Reading the interface of a minibinder for a DUF4325 protein

The target, a DUF4325 domain-containing protein from Lachnospiraceae: MVYIMVFNITGERAVLDSDGDIIFDKIVKAFEKNEDVTLDFKGVNTILSIFMNSAIGHLYSKYTSDYLSKHLIIKNMSKEDLLTLKRVNERAKQFYSQQSDMSEFLREDVFNEQKNN

The starting binder, 70 residues long: SEEEKEELLETLRRYERRYSRKLEALAEDGSASRAEYLMTFSILKDILAEAPAVEENGSVKSAFAFFFAQ

Computed backbone of the complex, before any changes:
């Protein structure tokens, strides 16, 4: 288990895509080692969608929704921010799954059910 | 605080300009994928929604609740 205190990277305001990129890289490194990740937002008072896109939404370019739901845990994010994150993730999932489905459609998995929920 | 609100709005404006310019460049390039254009547009839409909420409420958190309270 890799435990990431987001505050240690962003301070009180998670508002920069560059900070999101740092967190994305840490998550990918942990997953490459077959470790689960917890992102802890304690002390982070402001979170913009641009940060969420780069840190978390971008993960859908490399991992399925099913994998992320099992191996990425979010703690201490407000209900309002979780709703924003849900929209960010649904958009990213739809976008990257569309690209993934096109690739699979052209090769062999035309009829595969995609877990995009 | 008003100073924190101003900093947040400045950050959102900088991202709005960056993504507006990127969107224009993608539209003119002709070789850019539709997927890249739509992703860039979707990011810009979120930025544009967050800025009015900060103007009215001083924070992004209350902006989401504001929109759904209507």
């Amino acid at each position: 288990m890799v435990y990431i205190m987001v505050f240690n990277i962003t301070g009180e305001r998670a508002v920069l895509d560059s900070d999101g990129d740092i967190i994305f890289d840490k998550i990918v490194k942990a997953f490459e080692k077959n470790e689960d990740v917890t992102l802890d937002f304690k002390g982070v008072n402001t979170i913009l969608s641009i940060f969420m896109n780069s840190a978390i939404g971008h993960l859908y370019s490399k991992y399925t929704s099913d994998y992320l739901s099992k191996h990425l845990i979010i703690k201490n994010m407000s209900k309002e921010d979780l709703l924003t994150l849900k929209r960010v993730n649904e958009r990213a999932k739809q976008f990257y799954s569309q690209q993934s489905d096109m690739s699979e459609f052209l090769r062999e998995d035309v009829f595969n059910e995609q877990k995009n929920n | 605080s008003e100073e924190e609100k101003e900093e947040l709005l400045e950050t959102l404006r900088r991202y709005e300009r960056r993504y507006s310019r990127k969107l224009e460049a993608l539209a003119e390039d002709g070789s850019a994928s539709r997927a890249e254009y739509l992703m860039t547009f979707s990011i810009l839409k979120d930025i544009l929604a967050e800025a009015p909420a900060v103007e009215e409420n001083g924070s992004v958190k209350s902006a989401f609740a504001f929109f759904f309270a209507q």

The site combines a loop and the start of a helix, T46 to I50 of the target, with a stretch from R13 to D17 and a helical face bearing R87, R91 and F95. The binder's first helix lies against the target's D17, L48 and I50, while its second runs past the target's S49, R87, R91 and F95. None of these binders has been made or assayed, so every structure and outcome here is computed rather than measured. Each candidate carries one mutation in the binder and is compared with the incumbent, the best design so far, which at first is the starting sequence.

Does the I47K candidate hold on to the target more tightly? Seemingly not; its predicted grip loosens greatly. The binder's I47, on the second helix, only grazes the target's I50, and with lysine there the complex can no longer be modelled with confidence. So light a contact does not explain so large a loss. The isoleucine may support the binder's own fold, or a charge may be unwelcome beside this nonpolar patch.

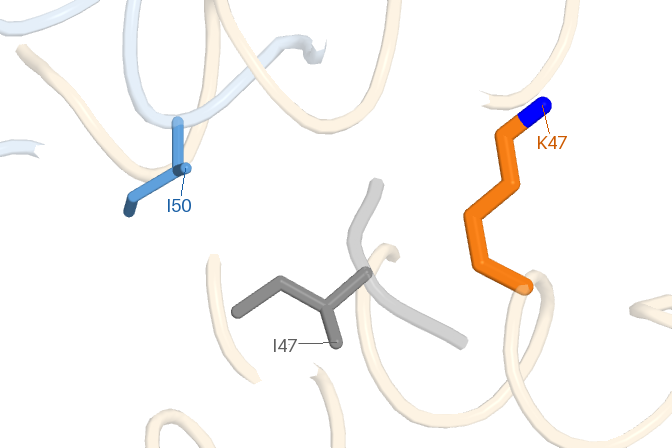
I47K, laid onto the earlier design's pose beside the target's I50, with the old side chain in gray, the new one in orange and the target's residues in blue. Dashes in these pictures mark polar contacts in a single prediction; only those that persist from model to model count as bonds in the text.

Is E50I likely to hurt the interaction? Yes, the prediction is that it hurts badly. The binder's E50, also on the second helix, rests against the target's S49 and hydrogen bonds to both its side chain and its backbone. Isoleucine has no polar atoms to offer in exchange, which may be part of why no reliable placement emerges for this candidate.

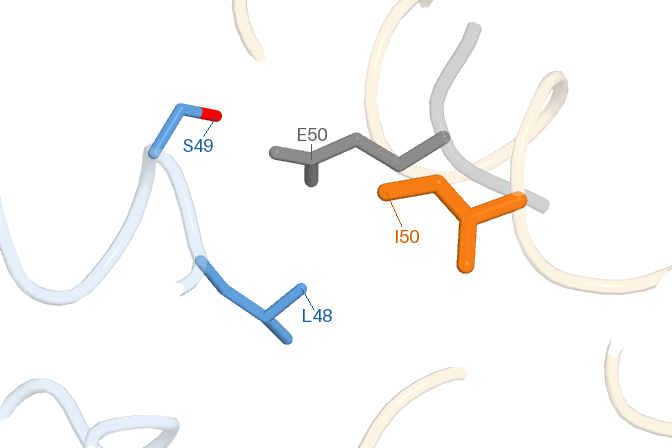
E50I with the target's L48 and S49.

Is the Y15R candidate a stronger binder than the incumbent? No, it is predicted to be much weaker. From the first helix, the binder's Y15 lies against the target's L16, D17 and I50 and hydrogen bonds to the side chain and backbone of D17. Arginine could in principle pair with that aspartate, but the modelled binding mode becomes uncertain. The position probably needs tyrosine's combination of a flat ring for packing and a hydroxyl held firmly in place.

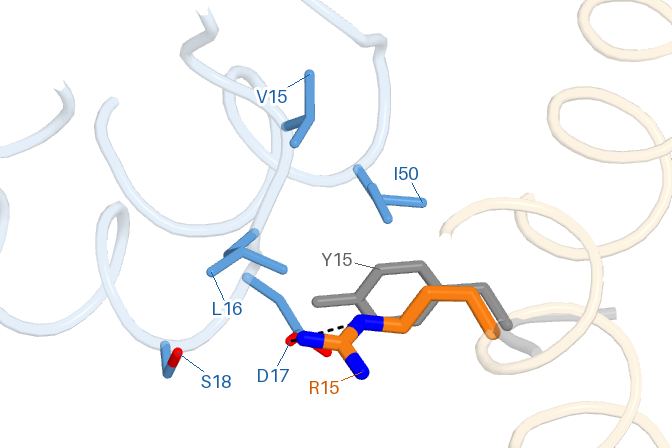
Y15R among the target's V15, L16, D17, S18 and I50.

Would the E50H candidate outcompete the incumbent for the target? No, it is expected to lose by a wide margin, and its position on the target is unresolved. Histidine can form hydrogen bonds, but its mostly neutral ring is shaped very differently from a carboxylate. Polarity alone seems insufficient to replace the glutamate's bonds to the target's S49.

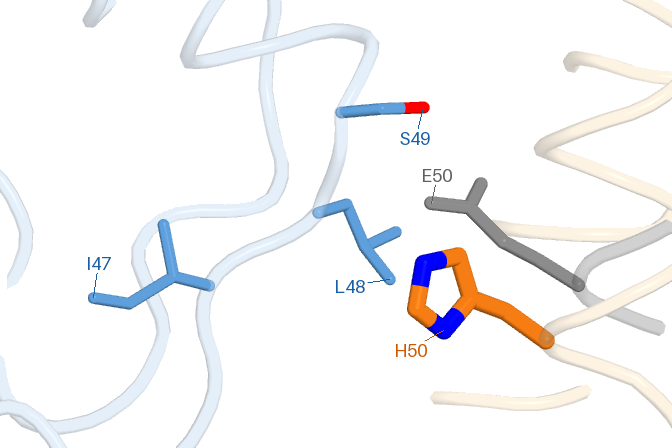
E50H near the target's I47, L48 and S49.

How does I43L look for binding? Unremarkable, with predicted binding about unchanged. The binder's I43, on the second helix, brushes the target's I50 and N53, whereas leucine settles more fully against N53. The two side chains match in size and hydrophobicity, and either apparently serves. The incumbent keeps its isoleucine.

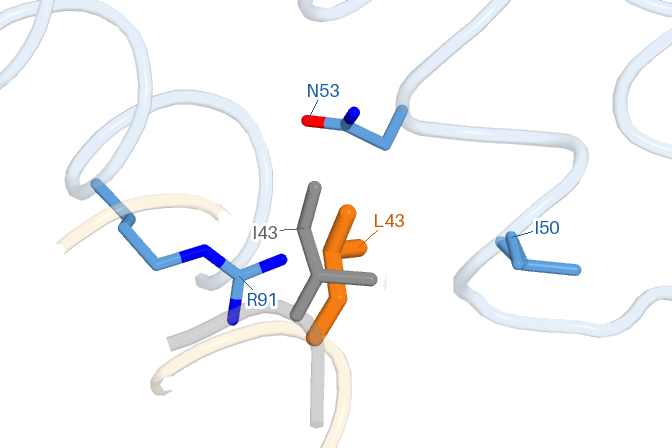
I43L with the target's I50, N53 and R91.

Does the E50D candidate represent an improvement in binding? No, it is a large computed regression. Aspartate keeps the negative charge, still hydrogen bonds to the side chain and backbone of the target's S49, and now leans on L48 in place of S49. These contacts do not account for the loss. Perhaps a side chain shorter by one carbon can make the same bonds only with strain, or by drawing the second helix too close.

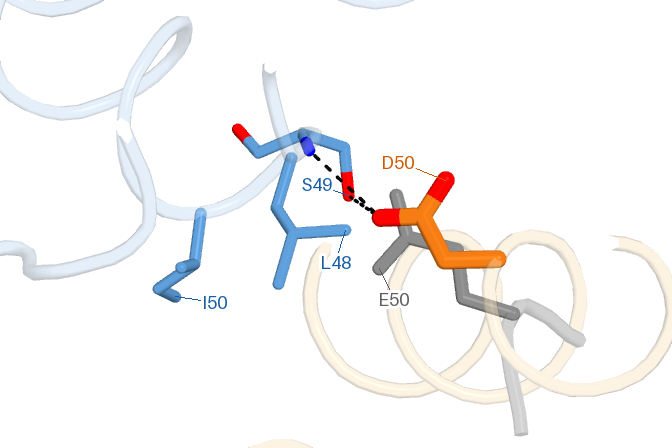
E50D beside the target's L48, S49 and I50.

Does the E50M candidate grip the target more firmly? Seemingly not; the modelled hold is far looser, and no dependable arrangement of the pair is found. Methionine has roughly glutamate's length and flexibility but lacks the carboxylate that bonds to the target's S49. Taken with the aspartate result, this suggests that the position needs the reach and the acidic tip together.

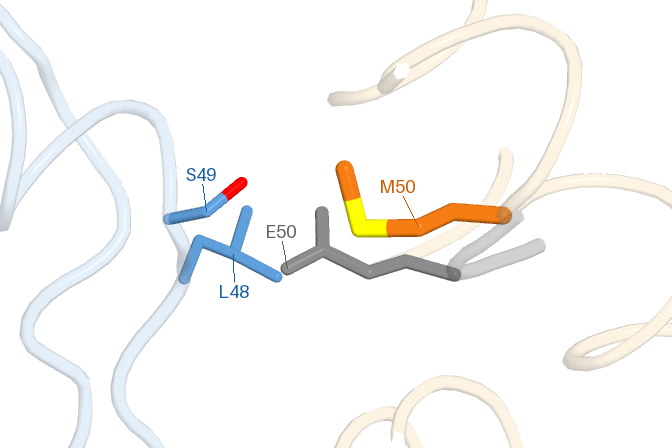
E50M next to the target's L48 and S49.

Is M39F likely to harm the interaction? No, it is predicted to help a great deal. The binder's M39, on the second helix, contacts the target's F95, and phenylalanine keeps that contact while also covering R91. A broad, rigid ring plausibly suits a surface made of another aromatic ring and the long flank of an arginine. Farther away, the binder's E50 gains packing against the target's L48, and the binder's K61 forms a salt bridge with the target's D81, so the whole binder may be better seated. This candidate becomes the incumbent, and F39 is carried forward.

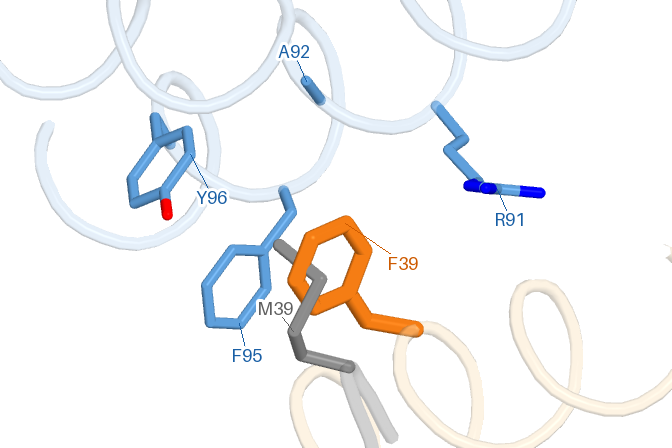
M39F with the target's R91, A92, F95 and Y96.

Is the D46S candidate a stronger binder than the new incumbent? No, it is computed to be far weaker. The binder's D46 sits midway along the second helix, touching the target's S49 and forming salt bridges with R87 and R91. Serine is short and uncharged, and with it the model gives no trustworthy complex. The likely cause is that the neighbouring target arginines lose the negative charge they shared.

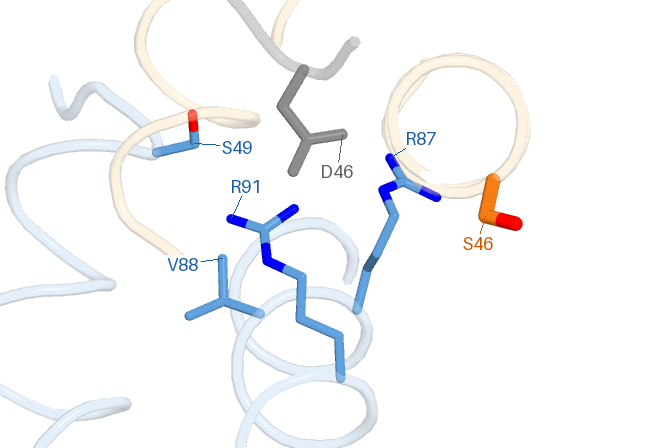
D46S, laid onto the earlier design's pose, with the target's S49, R87, V88 and R91.

Would the F68W candidate beat the incumbent in a contest for the target? Plausibly not; in the prediction they look evenly matched. The binder's F68, near the end of the third helix, lies against the target's L83, while the larger tryptophan makes no lasting contact with the target. Since giving up the L83 contact has so little effect, it probably contributes little. F68 stays.

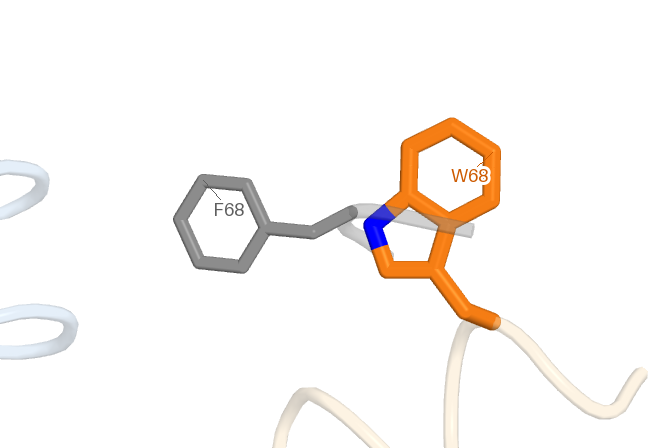
F68W, with the old binder laid onto the new pose and no target residue close enough to be drawn.

How does E50K look for binding? Poor; predicted binding deteriorates sharply, and the binder finds no convincing seat. In the incumbent, the glutamate lies against the target's L48 and S49 and retains its hydrogen bonds to S49. Lysine is long enough, but its positive tip cannot accept a hydrogen bond. This again fits a need for a carboxylate at glutamate's distance from the helix.

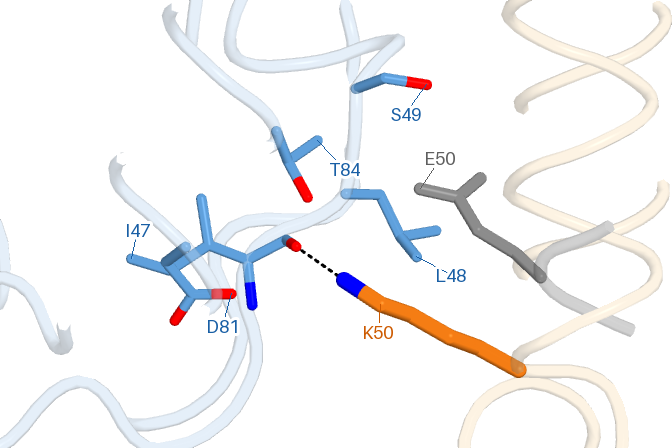
E50K among the target's I47, L48, S49, D81 and T84.

Does the F68E candidate improve binding to the target? No; modelled binding is neither clearly better nor worse. Glutamate only skims the target's L83, where phenylalanine packed against it. With a bulky aromatic and an acid both tolerated, this end of the third helix appears peripheral to the interface. The incumbent is unchanged.

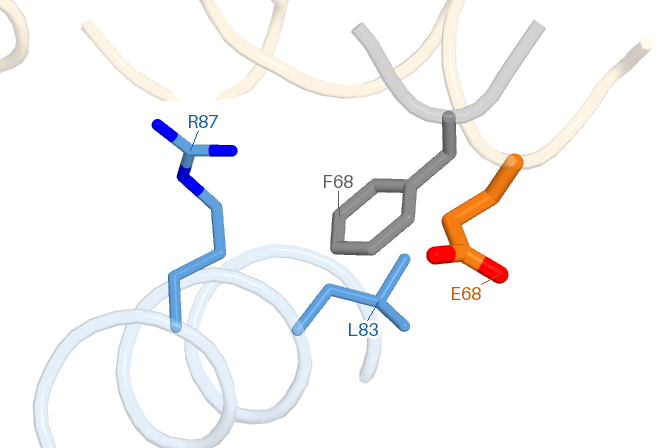
F68E near the target's L83 and R87.

Does the V60P candidate hold on to the target more tightly? Seemingly yes, by a clear predicted margin. The binder's V60, in the loop between the second and third helices, touches the target's L48, and proline packs against both T46 and L48. Next door, the binder's K61 gains a hydrogen bond to the backbone of the target's N45. Proline restricts backbone rotation, so it may hold the loop in a shape that fits while supplying a compact nonpolar surface. This candidate becomes the incumbent, carrying P60 alongside F39.

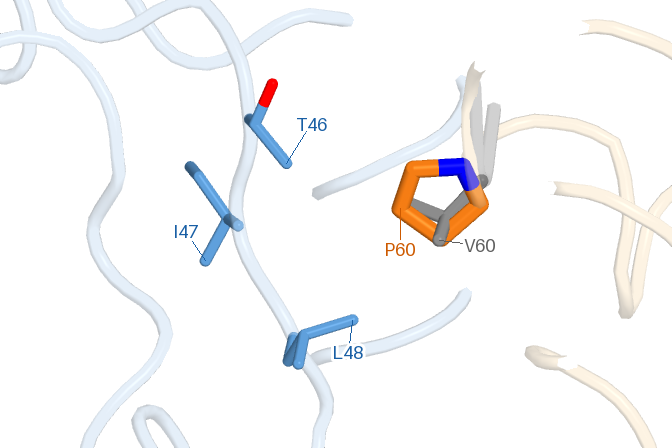
V60P with the target's T46, I47 and L48.

Is S62N likely to hurt the interaction? No, the computed interaction stays much the same. The binder's S62, in the same loop, has no persistent contact with the target, and asparagine just reaches the target's E80. Exchanging small polar side chains at the rim presumably changes little that matters, and serine is retained.

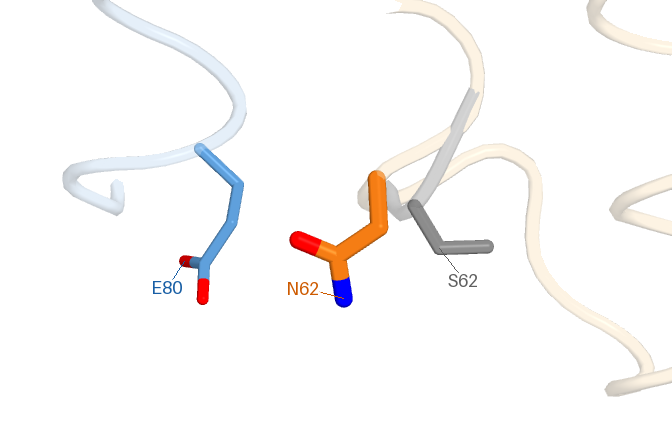
S62N beside the target's E80.

Is the A35I candidate a stronger binder than the incumbent? No, it is expected to be much weaker. The binder's A35, near the start of the second helix, sits against the target's F95. Isoleucine touches both F95 and Q98, but the binder shifts on the target. Across the interface, its P60 comes away from the target's T46 and L48, and its K61 loses the bond to the N45 backbone. The branched side chain probably acts as a wedge, gaining a local contact at the expense of distant ones.

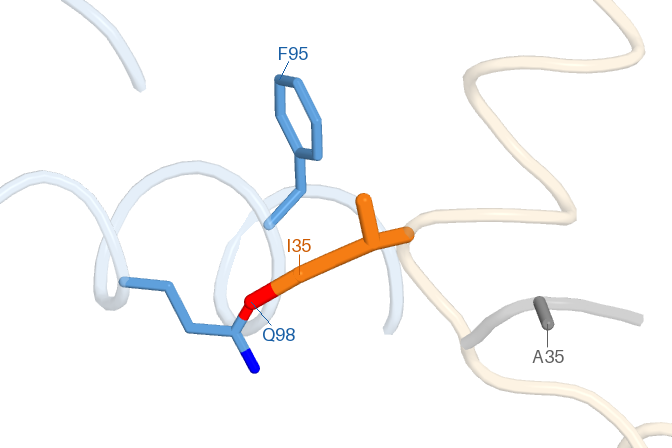
A35I with the target's F95 and Q98, the old binder laid onto the new pose.

Would the L8N candidate outcompete the incumbent? No, it is predicted to lose heavily. The binder's L8, on the first helix, nestles against the target's V15, T46 and L48. Asparagine trades that packing for a hydrogen bond to the target's R13, and the binder's T11 comes to rest on the target's V15. Meanwhile the binder's P60 loses the target's T46 and L48, and its A35 loses the target's F95. Leucine seems to hold together a nonpolar cluster that one surface hydrogen bond cannot replace.

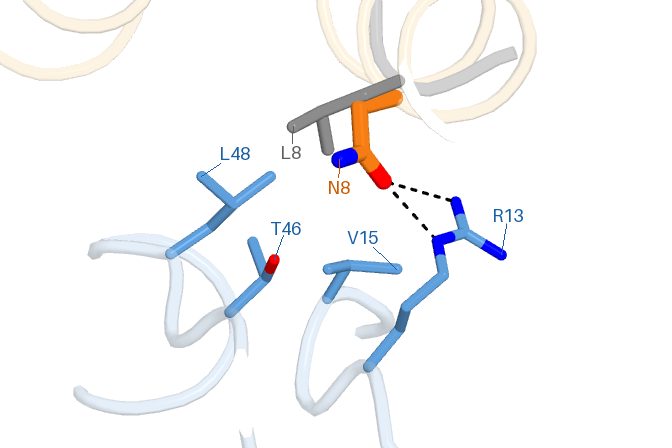
L8N among the target's R13, V15, T46 and L48.

The best design overall carries M39F and V60P. It is predicted to bind far better than the starting binder, and its interface is modelled with confidence.

Its sequence: SEEEKEELLETLRRYERRYSRKLEALAEDGSASRAEYLFTFSILKDILAEAPAVEENGSPKSAFAFFFAQ

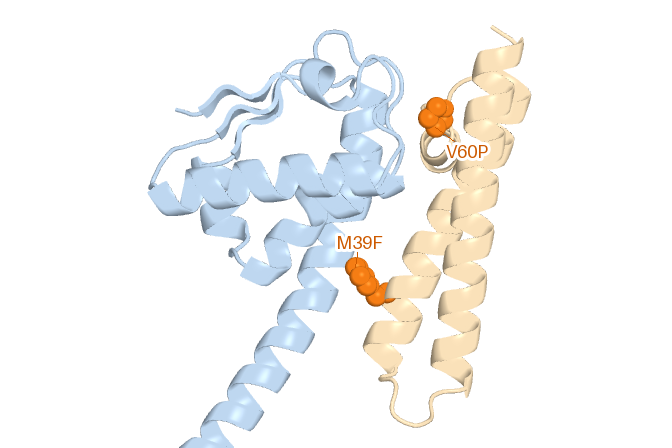
The whole final complex, with the target in pale blue, the binder in pale orange and the side chains that differ from the start as orange spheres.

For this target, the predictions favor precise polar anchors flanked by close nonpolar packing. The anchors are the binder's Y15, with ring and hydroxyl against the target's D17 and I50; its D46, charged to meet the target's R87 and R91; and its E50, bonded to the target's S49, where even aspartate is a poor substitute. On one side, the favored binder has leucine at 8 and proline at 60 around the target's T46 and L48. On the other, it has an aromatic ring at 39 over the target's R91 and F95, and a small residue at 35.

The modelled interface also includes the binder's E4, R18, S42, K61 and F64, which meet the target's R13, D17, R91, D81 and T84 respectively, though their importance is untested. Binder positions 43, 62 and 68 accept the substitutions tried, with no predicted gain. The predictions argue against bulk at 35, a small polar residue at 8, lysine at 47, and giving up the tyrosine at 15, the charge at 46 or the glutamate at 50.